A histidine, clustered with two others on neighbouring helices, marks this site on the damage-inducible protein DinB from Alphaproteobacteria. The binder is a nanobody, numbered sequentially along its chain. Every structure and binding outcome here is computed, and none has been measured.

Target sequence: MISAEYCRLMARYNTWQNASLVTAADGLTNVDRWKDRGAFFQSIAATLNHIYWADALMLQRLKGNERPEETIKHSLTSPSDWDDFKTLRLQRNEEIEEWAARLLDADLNGIVVWYPGDGSTRIEKPKALCAIQLFNHQTHHRGQVHAMLTAAGAEPEPTDLSMLP

Starting nanobody: QVQLVETGGGSVQAGDSLTLSCAASERIEDFFKLGWYRQVPGKEREPVAALRVLSGRTNYADSVEGRFTISRDNAKNTMYLRMSSLKPEDTAVYYCAAAELVELDPLEYYWGQGTQVTVSS

Here is the predicted structure of the unmutated complex.
């Protein structure tokens, strides 16, 4: 389905694109970052927070943690401080790159198991699919953030994967 | 498990007002979205009003815009639907709903049992 080299490429792309959106959002006021702009998760800041916590959760699943402490429940409101978010986002980017750097092709042949919500339902999916979803989910929501940023007058960098430095 | 209980339904005349209440077993400020839906026999359940918990943004179906108001009282763990200028076509079973994030993007909805509203011409 995919290779470890695919995961390393996409981890670098995600680091680049996350940095691009953070730099663009850094040029706004905190009021503008939290303004409800009608997106699914409402605001730039809430959507960025959601991506951060979703990354945390999905990465734990990929590492074999069936019941991670990380949760999506408070993702839209936490962190509330922009400097804290920037630090956390950078750390998460590094964790994803470190995970991808250690990945072997054989590691992608397995399954991922988790128990969402109240823990009563067991979900089992191919690990390669879950690795694709980590990157696909980020790109999907970054598209929402990119749209809100450009509507606010900010100027993110180009998004084409072929332009990855 | 989240429980939602509607009250305040009944029979009224066209032009009347009615307020529905929905009591929650958990803190309503912890949800992503609160809402009211309605179902006419033989049709799919349709959205009527929604409130985004973080921002307070509200949305209404076109057919009720300007006549219905969703609101909440966090201290009472209760949401409301104030319905004014009621029309016979507002006759339906009304359900309250609350939604939370339990997976990445999918919301999990919790529903009340429904309360009948009947509007006579």
């Amino acid at each position: 389905m995919i290779s470890a080299e695919y995961c390393r490429l996409m981890a670098r792309y995600n680091t680049w694109q996350n940095a691009s959106l953070v730099t663009a959002a850094d040029g706004l006021t905190n009021v503008d970052r939290w303004k409800d702009r009608g997106a699914f998760f409402q605001s730039i800041a809430a959507t960025l927070n959601h991506i951060y916590w979703a990354d945390a959760l999905m990465l734990q699943r990929l590492k074999g943690n069936e019941r991670p402490e990380e949760t999506i429940k408070h993702s839209l409101t936490s962190p509330s401080d922009w400097d804290d978010f920037k630090t956390l986002r950078l750390q998460r980017n590094e964790e994803i790159e470190e995970w991808a750097a250690r990945l072997l092709d054989a590691d992608l042949n397995g399954i991922v198991v988790w128990y969402p919500g109240d823990g009563s339902t067991r979900i089992e999916k191919p690990k390669a699919l879950c690795a694709i979803q980590l990157f696909n989910h980020q790109t999907h929501h970054r598209g929402q953030v990119h749209a809100m940023l450009t509507a606010a007058g900010a100027e993110p960098e180009p998004t084409d994967l072929s332009m990855l430095p | 498990q989240v429980q939602l209980v509607e009250t305040g339904g009944g029979s009224v005349q066209a032009g009347d007002s009615l307020t529905l209440s929905c009591a929650a077993s958990e803190r309503i400020e912890d949800f992503f979205k609160l809402g009211w839906y309605r179902q006419v026999p033989g049709k799919e359940r349709e959205p009527v009003a929604a409130l985004r918990v973080l921002s307070g943004r509200t949305n209404y179906a076109d057919s009720v815009e300007g006549r219905f108001t969703i609101s909440r009282d966090n201290a009472k763990n209760t949401m409301y639907l104030r319905m004014s200028s009621l029309k016979p076509e507002d006759t339906a079973v009304y359900y309250c709903a609350a939604a939370e994030l339990v997976e990445l993007d999918p919301l999990e909805y919790y529903w009340g049992q429904g309360t009948q509203v009947t509007v006579s011409s």

Each variant changes the nanobody and is compared with the parent, the best design so far.

## Variant 1: position 101

The first change is isoleucine in place of Leu101, a CDR3 residue resting against the target's Phe41, Ile72 and Leu76. If the binder takes it on, its engagement will likely be preserved. Isoleucine reaches the same residues, so this greasy patch seems to accept either shape. The starting design remains the parent.

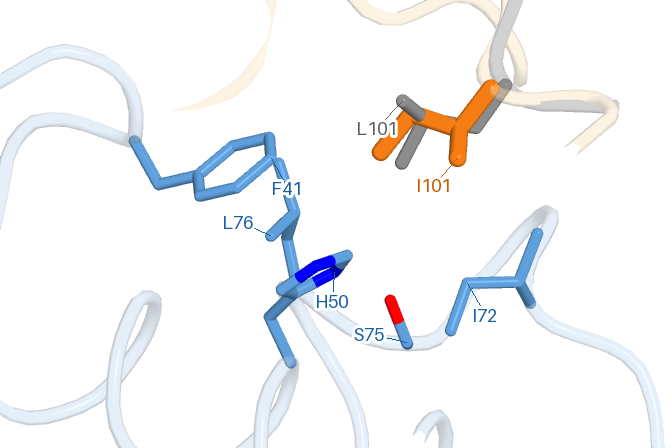
Isoleucine in place of Leu101 near Phe41, Ile72 and Leu76, with the old side chain gray, the new one orange and target residues blue. Each close-up shows one of several predicted models, with close polar atoms joined by dashes; the text goes by what most predictions agree on, which may be fewer bonds.

## Variant 2: position 104

Next comes tryptophan in place of Leu104, which nestles among the target's helical Ala54, Met58 and His137. Predicted binding goes down. The variant cannot be placed on the target reliably, perhaps because the indole is too large for the space between the helices.

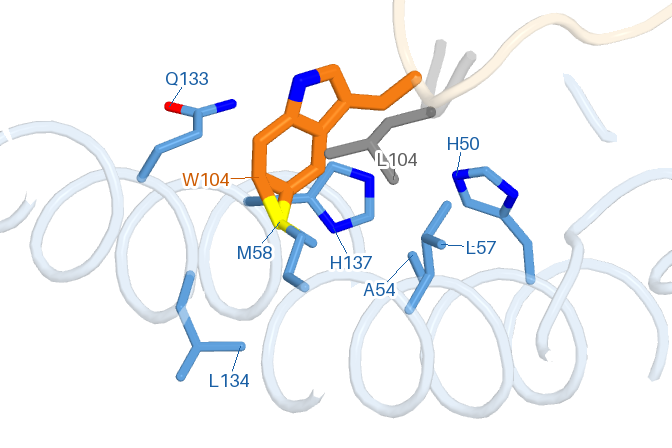
Tryptophan in place of Leu104, with the target's Ala54, Met58 and His137.

## Variant 3: position 57

In CDR2, tyrosine goes in place of Arg57, which forms a salt bridge with the target's Asp36. The binder ends up binding worse in the prediction. No dependable complex emerges; a rigid ring may sit poorly beside this loop, but there are no contacts to confirm that.

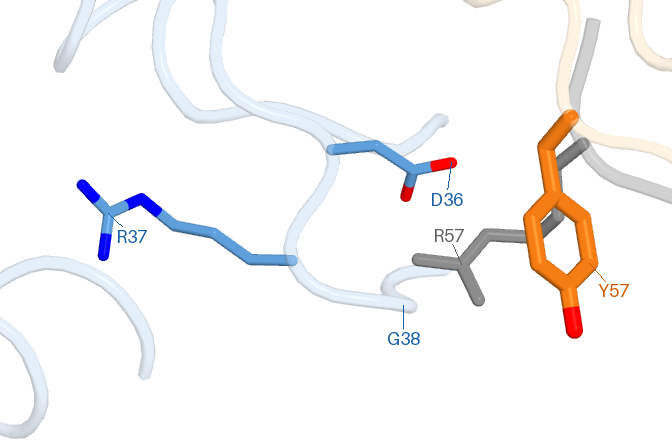
Tyrosine in place of Arg57, beside the target's Asp36, Arg37 and Gly38.

## Variant 4: positions 55, 57 and 101

This variant has tyrosine in place of Ser55 and phenylalanine in place of both Arg57 and Leu101. The serine hydrogen-bonds to the target's Asp36 and Gln42, the arginine pairs with Asp36, and the leucine covers the Phe41 patch. With these changes, the modelled interaction is undermined. The binding mode becomes uncertain. Crowding by the rings is plausible, though none can be singled out.

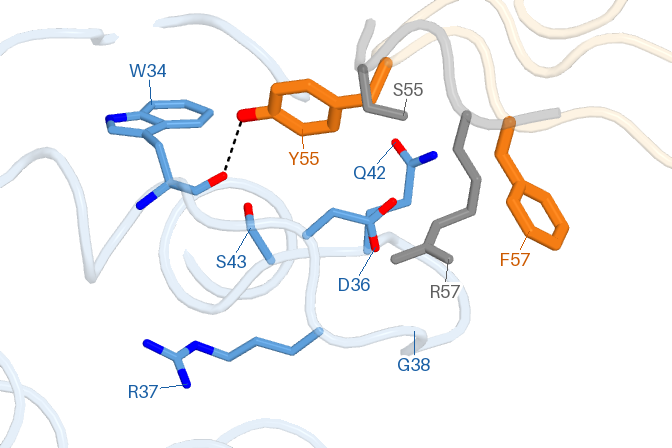
Tyrosine in place of Ser55 and phenylalanine in place of Arg57, near the target's Asp36 and Gln42.

## Variant 5: positions 52, 54 and 103

Proline goes in place of both Arg52 and Leu54, and glycine in place of Glu103. Arg52 bonds to the backbone of the target's Phe40, Leu54 leans on its Gln42, and Glu103 engages its Arg61 and Trp114. The complex is likely looser than the parent's. No convincing arrangement is found. The prolines could distort CDR2, while glycine leaves nothing to pair with Arg61.

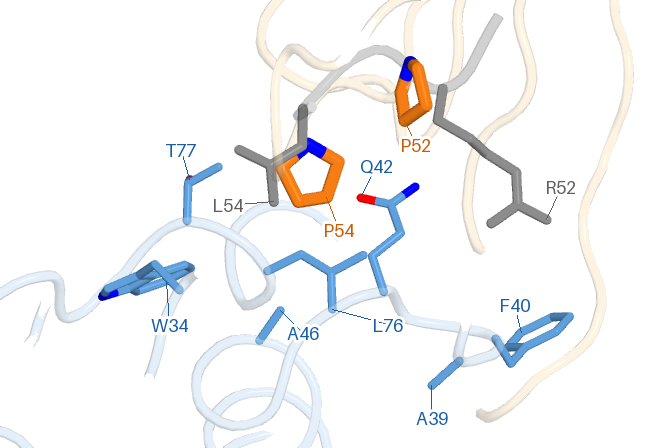
Proline in place of Arg52 and Leu54, near the target's Phe40 and Gln42.

## Variant 6: position 104

Here glutamine goes in place of Leu104, the residue tucked against the target's Ala54 and Met58. The predicted binding call is a loss. The docking is too uncertain to read, but glutamine is near leucine in size, which suggests that this pocket dislikes a polar amide.

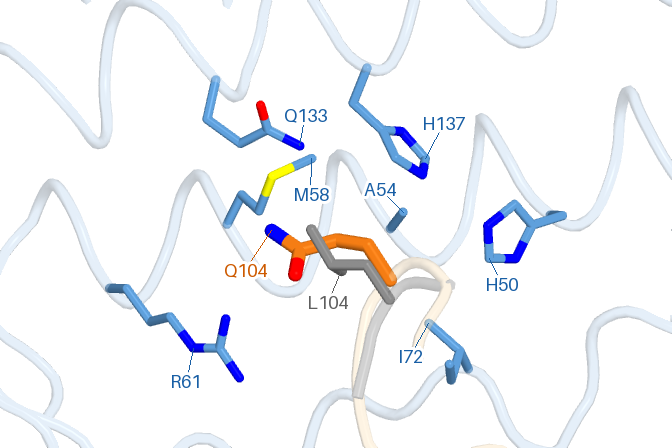
Glutamine in place of Leu104, among the target's Ala54, Met58 and His137.

## Variant 7: position 103

Asparagine goes in place of Glu103, which forms a salt bridge with the target's Arg61 and a hydrogen bond with Trp114. With this change, engagement will likely be impaired. The model settles on no trustworthy complex. A neutral amide cannot balance the charge of Arg61, and that may be the cost.

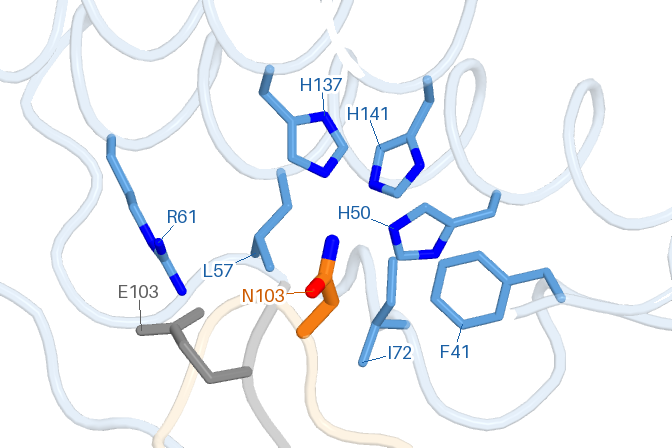
Asparagine in place of Glu103, laid onto the parent's pose near the target's Leu57 and Arg61.

## Variant 8: positions 54, 101 and 107

The changes are lysine in place of Leu54, alanine in place of Leu101 and isoleucine in place of Leu107. The leucines respectively meet the target's Gln42, cover its Phe41 patch and graze its Phe40. Computed binding drops. The variant has no well-defined position on the target. Alanine may leave the patch underfilled, although the other changes could contribute.

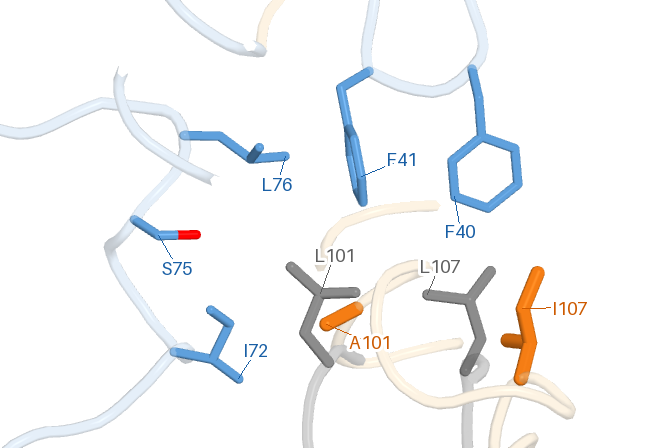
Alanine in place of Leu101 and isoleucine in place of Leu107, laid onto the parent's pose by the target's Phe40, Phe41 and Leu76.

## Variant 9: positions 54, 102 and 104

Threonine goes in place of Leu54, aspartate in place of Val102 and isoleucine in place of Leu104. Leu54 touches the target's Gln42, Val102 brushes Ile72, Pro116 and Gly117, and Leu104 occupies the helical pocket. As for this set, the binder is expected to bind worse. Its placement is unresolved. A charge at 102 beside nonpolar surface is one suspect, but nothing isolates it.

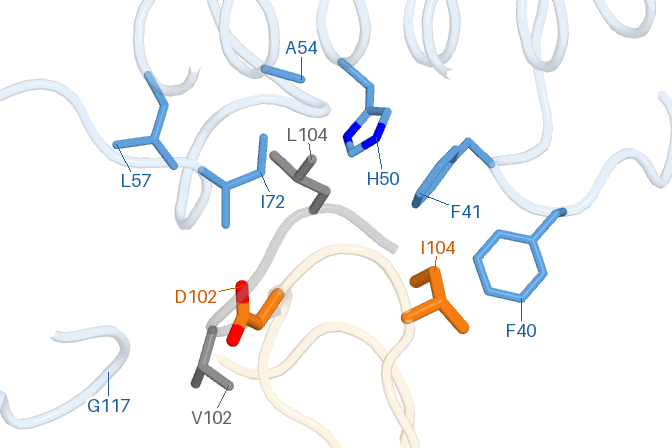
Aspartate in place of Val102 and isoleucine in place of Leu104, laid onto the parent's pose near the target's Ala54, Ile72 and Gly117.

## Variant 10: position 57

Now valine goes in place of Arg57, the partner of the target's Asp36. The predicted interaction is essentially undisturbed. Valine only skims Asp36, but the binder's Arg52 takes over the salt bridge and shifts its backbone bond from the target's Phe40 to Ala39. Glu103 also loses its bond to the target's Trp114. Arg57 thus seems replaceable when a neighbour can compensate. The parent is unchanged.

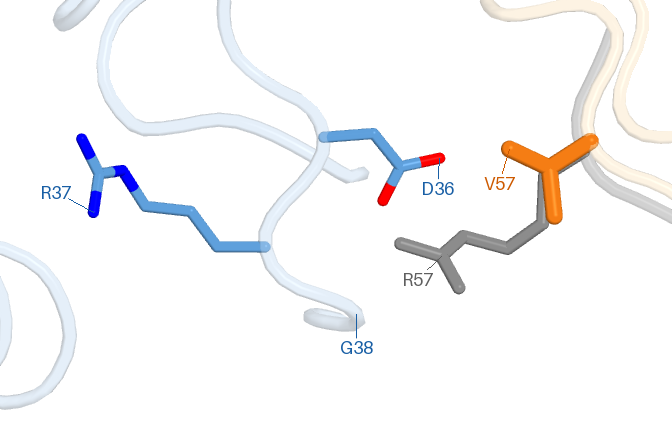
Valine in place of Arg57, next to the target's Asp36, Arg37 and Gly38.

## Variant 11: positions 101, 103 and 104

This one puts isoleucine in place of both Leu101 and Leu104, and aspartate in place of Glu103. The leucines fill the Phe41 patch and the helical pocket, and the glutamate holds the target's Arg61 and Trp114. The complex is likely tighter than the parent's.

The existing contacts at these positions survive, while Asp103 adds the target's Pro116 and Ile104 adds its Leu57. Elsewhere, Leu107 settles onto the target's Phe40 and Arg52 loses its bond there. Keeping the chemistry while adjusting the shapes may seat CDR3 more snugly. Ile101 alone was neutral, but the credit cannot be divided further. All three changes carry forward into the new parent.

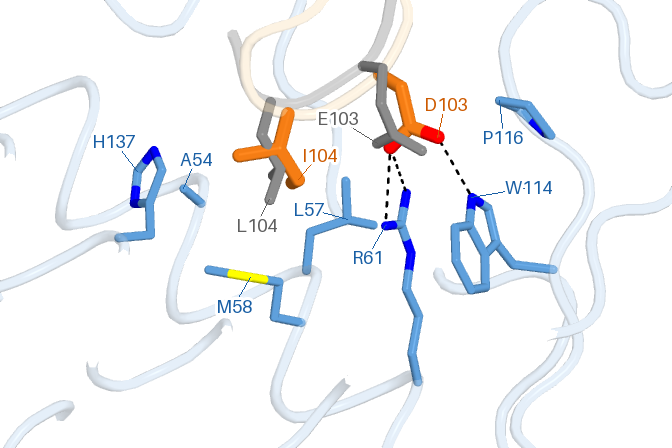
Aspartate in place of Glu103 and isoleucine in place of Leu104, with the target's Leu57, Arg61, Trp114 and Pro116.

## Variant 12: positions 57, 104 and 105

Asparagine goes in place of Arg57, proline in place of Ile104 and glycine in place of Asp105. Arg57 pairs with the target's Asp36, Ile104 fills the pocket, and Asp105 hydrogen-bonds to the clustered His50, His137 and His141. The computed call is a loss. Asn57 still bonds to Asp36, but Pro104 moves out to the target's Trp114 and Pro116, and Gly105 holds nothing steadily. Leaving both pocket and histidines probably explains the decline.

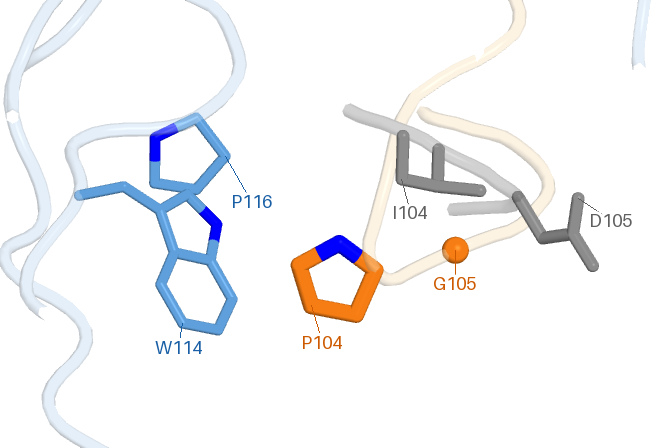
Proline in place of Ile104 and glycine in place of Asp105, near the target's Trp114 and Pro116, with the parent laid onto the new pose.

## Variant 13: positions 26, 103 and 104

Here we have aspartate in place of Glu26, leucine in place of Asp103 and tyrosine in place of Ile104. The old acids pair with the target's Lys73 and Arg61 respectively, and Ile104 sits in the pocket. If the binder takes these on, engagement will likely be severely impaired. No credible pose results. Removing the charge at 103 and putting a ring at 104 both echo earlier setbacks, though their shares are unknown.

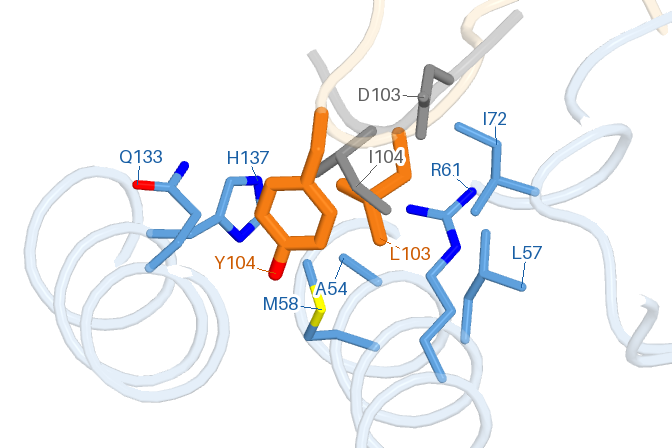
Leucine in place of Asp103 and tyrosine in place of Ile104, near the target's Met58, Arg61 and His137.

## Variant 14: position 106

Glutamate goes in place of Pro106, a CDR3 residue with no lasting target contact. Predicted binding goes up sharply. Glutamate makes no lasting contact either, but the binder's Asp105 now presses against the target's His141, and Arg52 regains its bond to the Phe40 backbone. These shifts hardly explain so large a gain; removing proline may let the loop settle better. This variant becomes the parent.

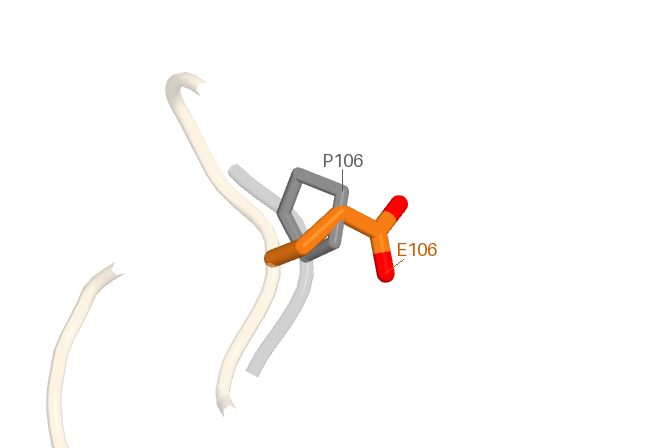
Glutamate in place of Pro106, with no target residue close enough to be drawn.

## Variant 15: position 52

Tryptophan goes in place of Arg52, which hydrogen-bonds to the backbone of the target's Phe40. The binder ends up binding better in the model. That bond disappears, and the indole lies against the target's Gln42. Broad packing on this loop may be worth more than an exposed hydrogen bond. Trp52 joins the parent.

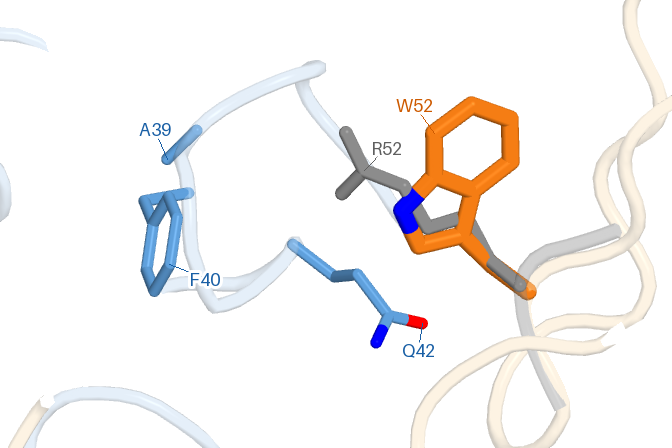
Tryptophan in place of Arg52, beside the target's Ala39, Phe40 and Gln42.

## Variant 16: positions 54, 57 and 101

This variant has valine in place of Leu54, lysine in place of Arg57 and proline in place of Ile101. In this parent, Leu54 rests on the target's Trp34 and Thr77, Arg57 pairs with Asp36, and Ile101 covers the Phe41 patch. The predicted interaction is badly undermined. Val54 keeps its partners, but Lys57 forms no salt bridge and Pro101 loses Phe41. Backbone bonds from Ser55 and Ile104 to the target's Gln42 and His50 also vanish, suggesting that both loops are disturbed.

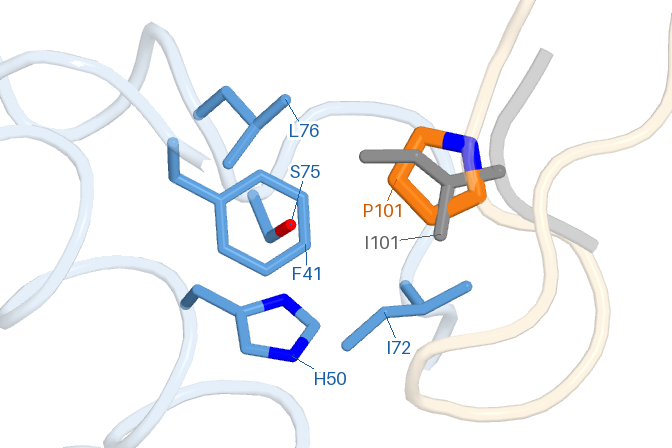
Proline in place of Ile101, near the target's Phe41, Ile72 and Leu76.

## Variant 17: positions 30, 32 and 105

Serine goes in place of Asp30, leucine in place of Phe32 and tyrosine in place of Asp105. Asp30 touches the target's His74, Phe32 spans Phe40, Phe41 and Leu76, and Asp105 binds the histidine cluster. The complex is likely far looser than the parent's. Ser30 makes only glancing contact, Leu32 retains just Phe41, and Tyr105 leaves the histidines to graze the target's Trp114 and Gln133. Lost hydrogen bonds and thinner CDR1 packing could both matter.

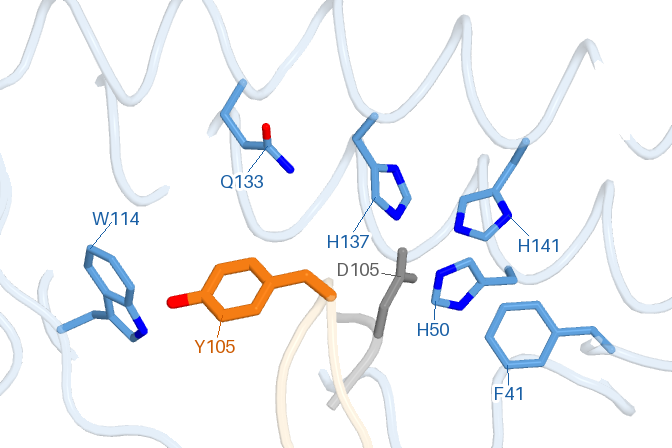
Tyrosine in place of Asp105, with the target's His50, Trp114, Gln133, His137 and His141.

## Variant 18: positions 57, 103 and 104

Lysine goes in place of Arg57, isoleucine in place of Asp103 and methionine in place of Ile104. The old residues engage the target's Asp36, Arg61 and helical pocket, respectively. The predicted call is a large loss. Lys57 scarcely reaches Asp36, Ile103 turns to the target's Leu57, Met58 and Ile72, and Met104 keeps only His137. Asp105 also loses its bonds to His50 and His137, so the new hydrophobic contacts seem a poor trade for the polar network.

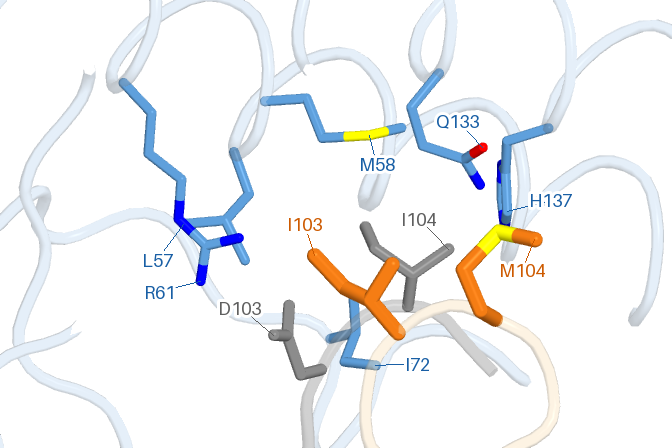
Isoleucine in place of Asp103 and methionine in place of Ile104, near the target's Met58, Arg61 and His137, with the parent laid onto the new pose.

## What this target wants

The best design is variant 15, carrying Trp52, Ile101, Asp103, Ile104 and Glu106. It is predicted to bind far better than the start, with a confidently modelled interface.

Final nanobody: QVQLVETGGGSVQAGDSLTLSCAASERIEDFFKLGWYRQVPGKEREPVAALWVLSGRTNYADSVEGRFTISRDNAKNTMYLRMSSLKPEDTAVYYCAAAEIVDIDELEYYWGQGTQVTVSS

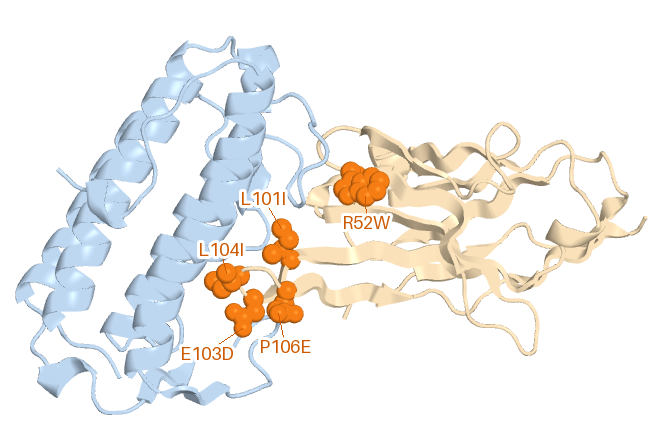
The final complex, with the target pale blue, the binder pale orange and the side chains that differ from the start as orange spheres.

The predictions favor a CDR3 that alternates branched hydrophobic side chains with acids. Leucine or isoleucine at 101 covers the target's Phe41, Ile72 and Leu76, and the same kind at 104 fits among Ala54, Leu57, Met58 and His137. An acid at 103 meets the target's Arg61 and Trp114, while aspartate at 105 holds the histidine cluster, though it was only ever replaced alongside other changes. At 106, glutamate is strongly preferred to proline despite making no steady contact.

Around that core, the models favor tryptophan at 52 against the target's Gln42. They also retain Phe32 on the Phe41 patch, Ser55 and Arg57 by Asp36, and Glu26 and Glu100 paired with Lys73. They argue against tryptophan or glutamine at 104, a neutral residue at 103 and tyrosine at 57. Every variant that introduces proline into these loops also fares worse, although always with other changes present.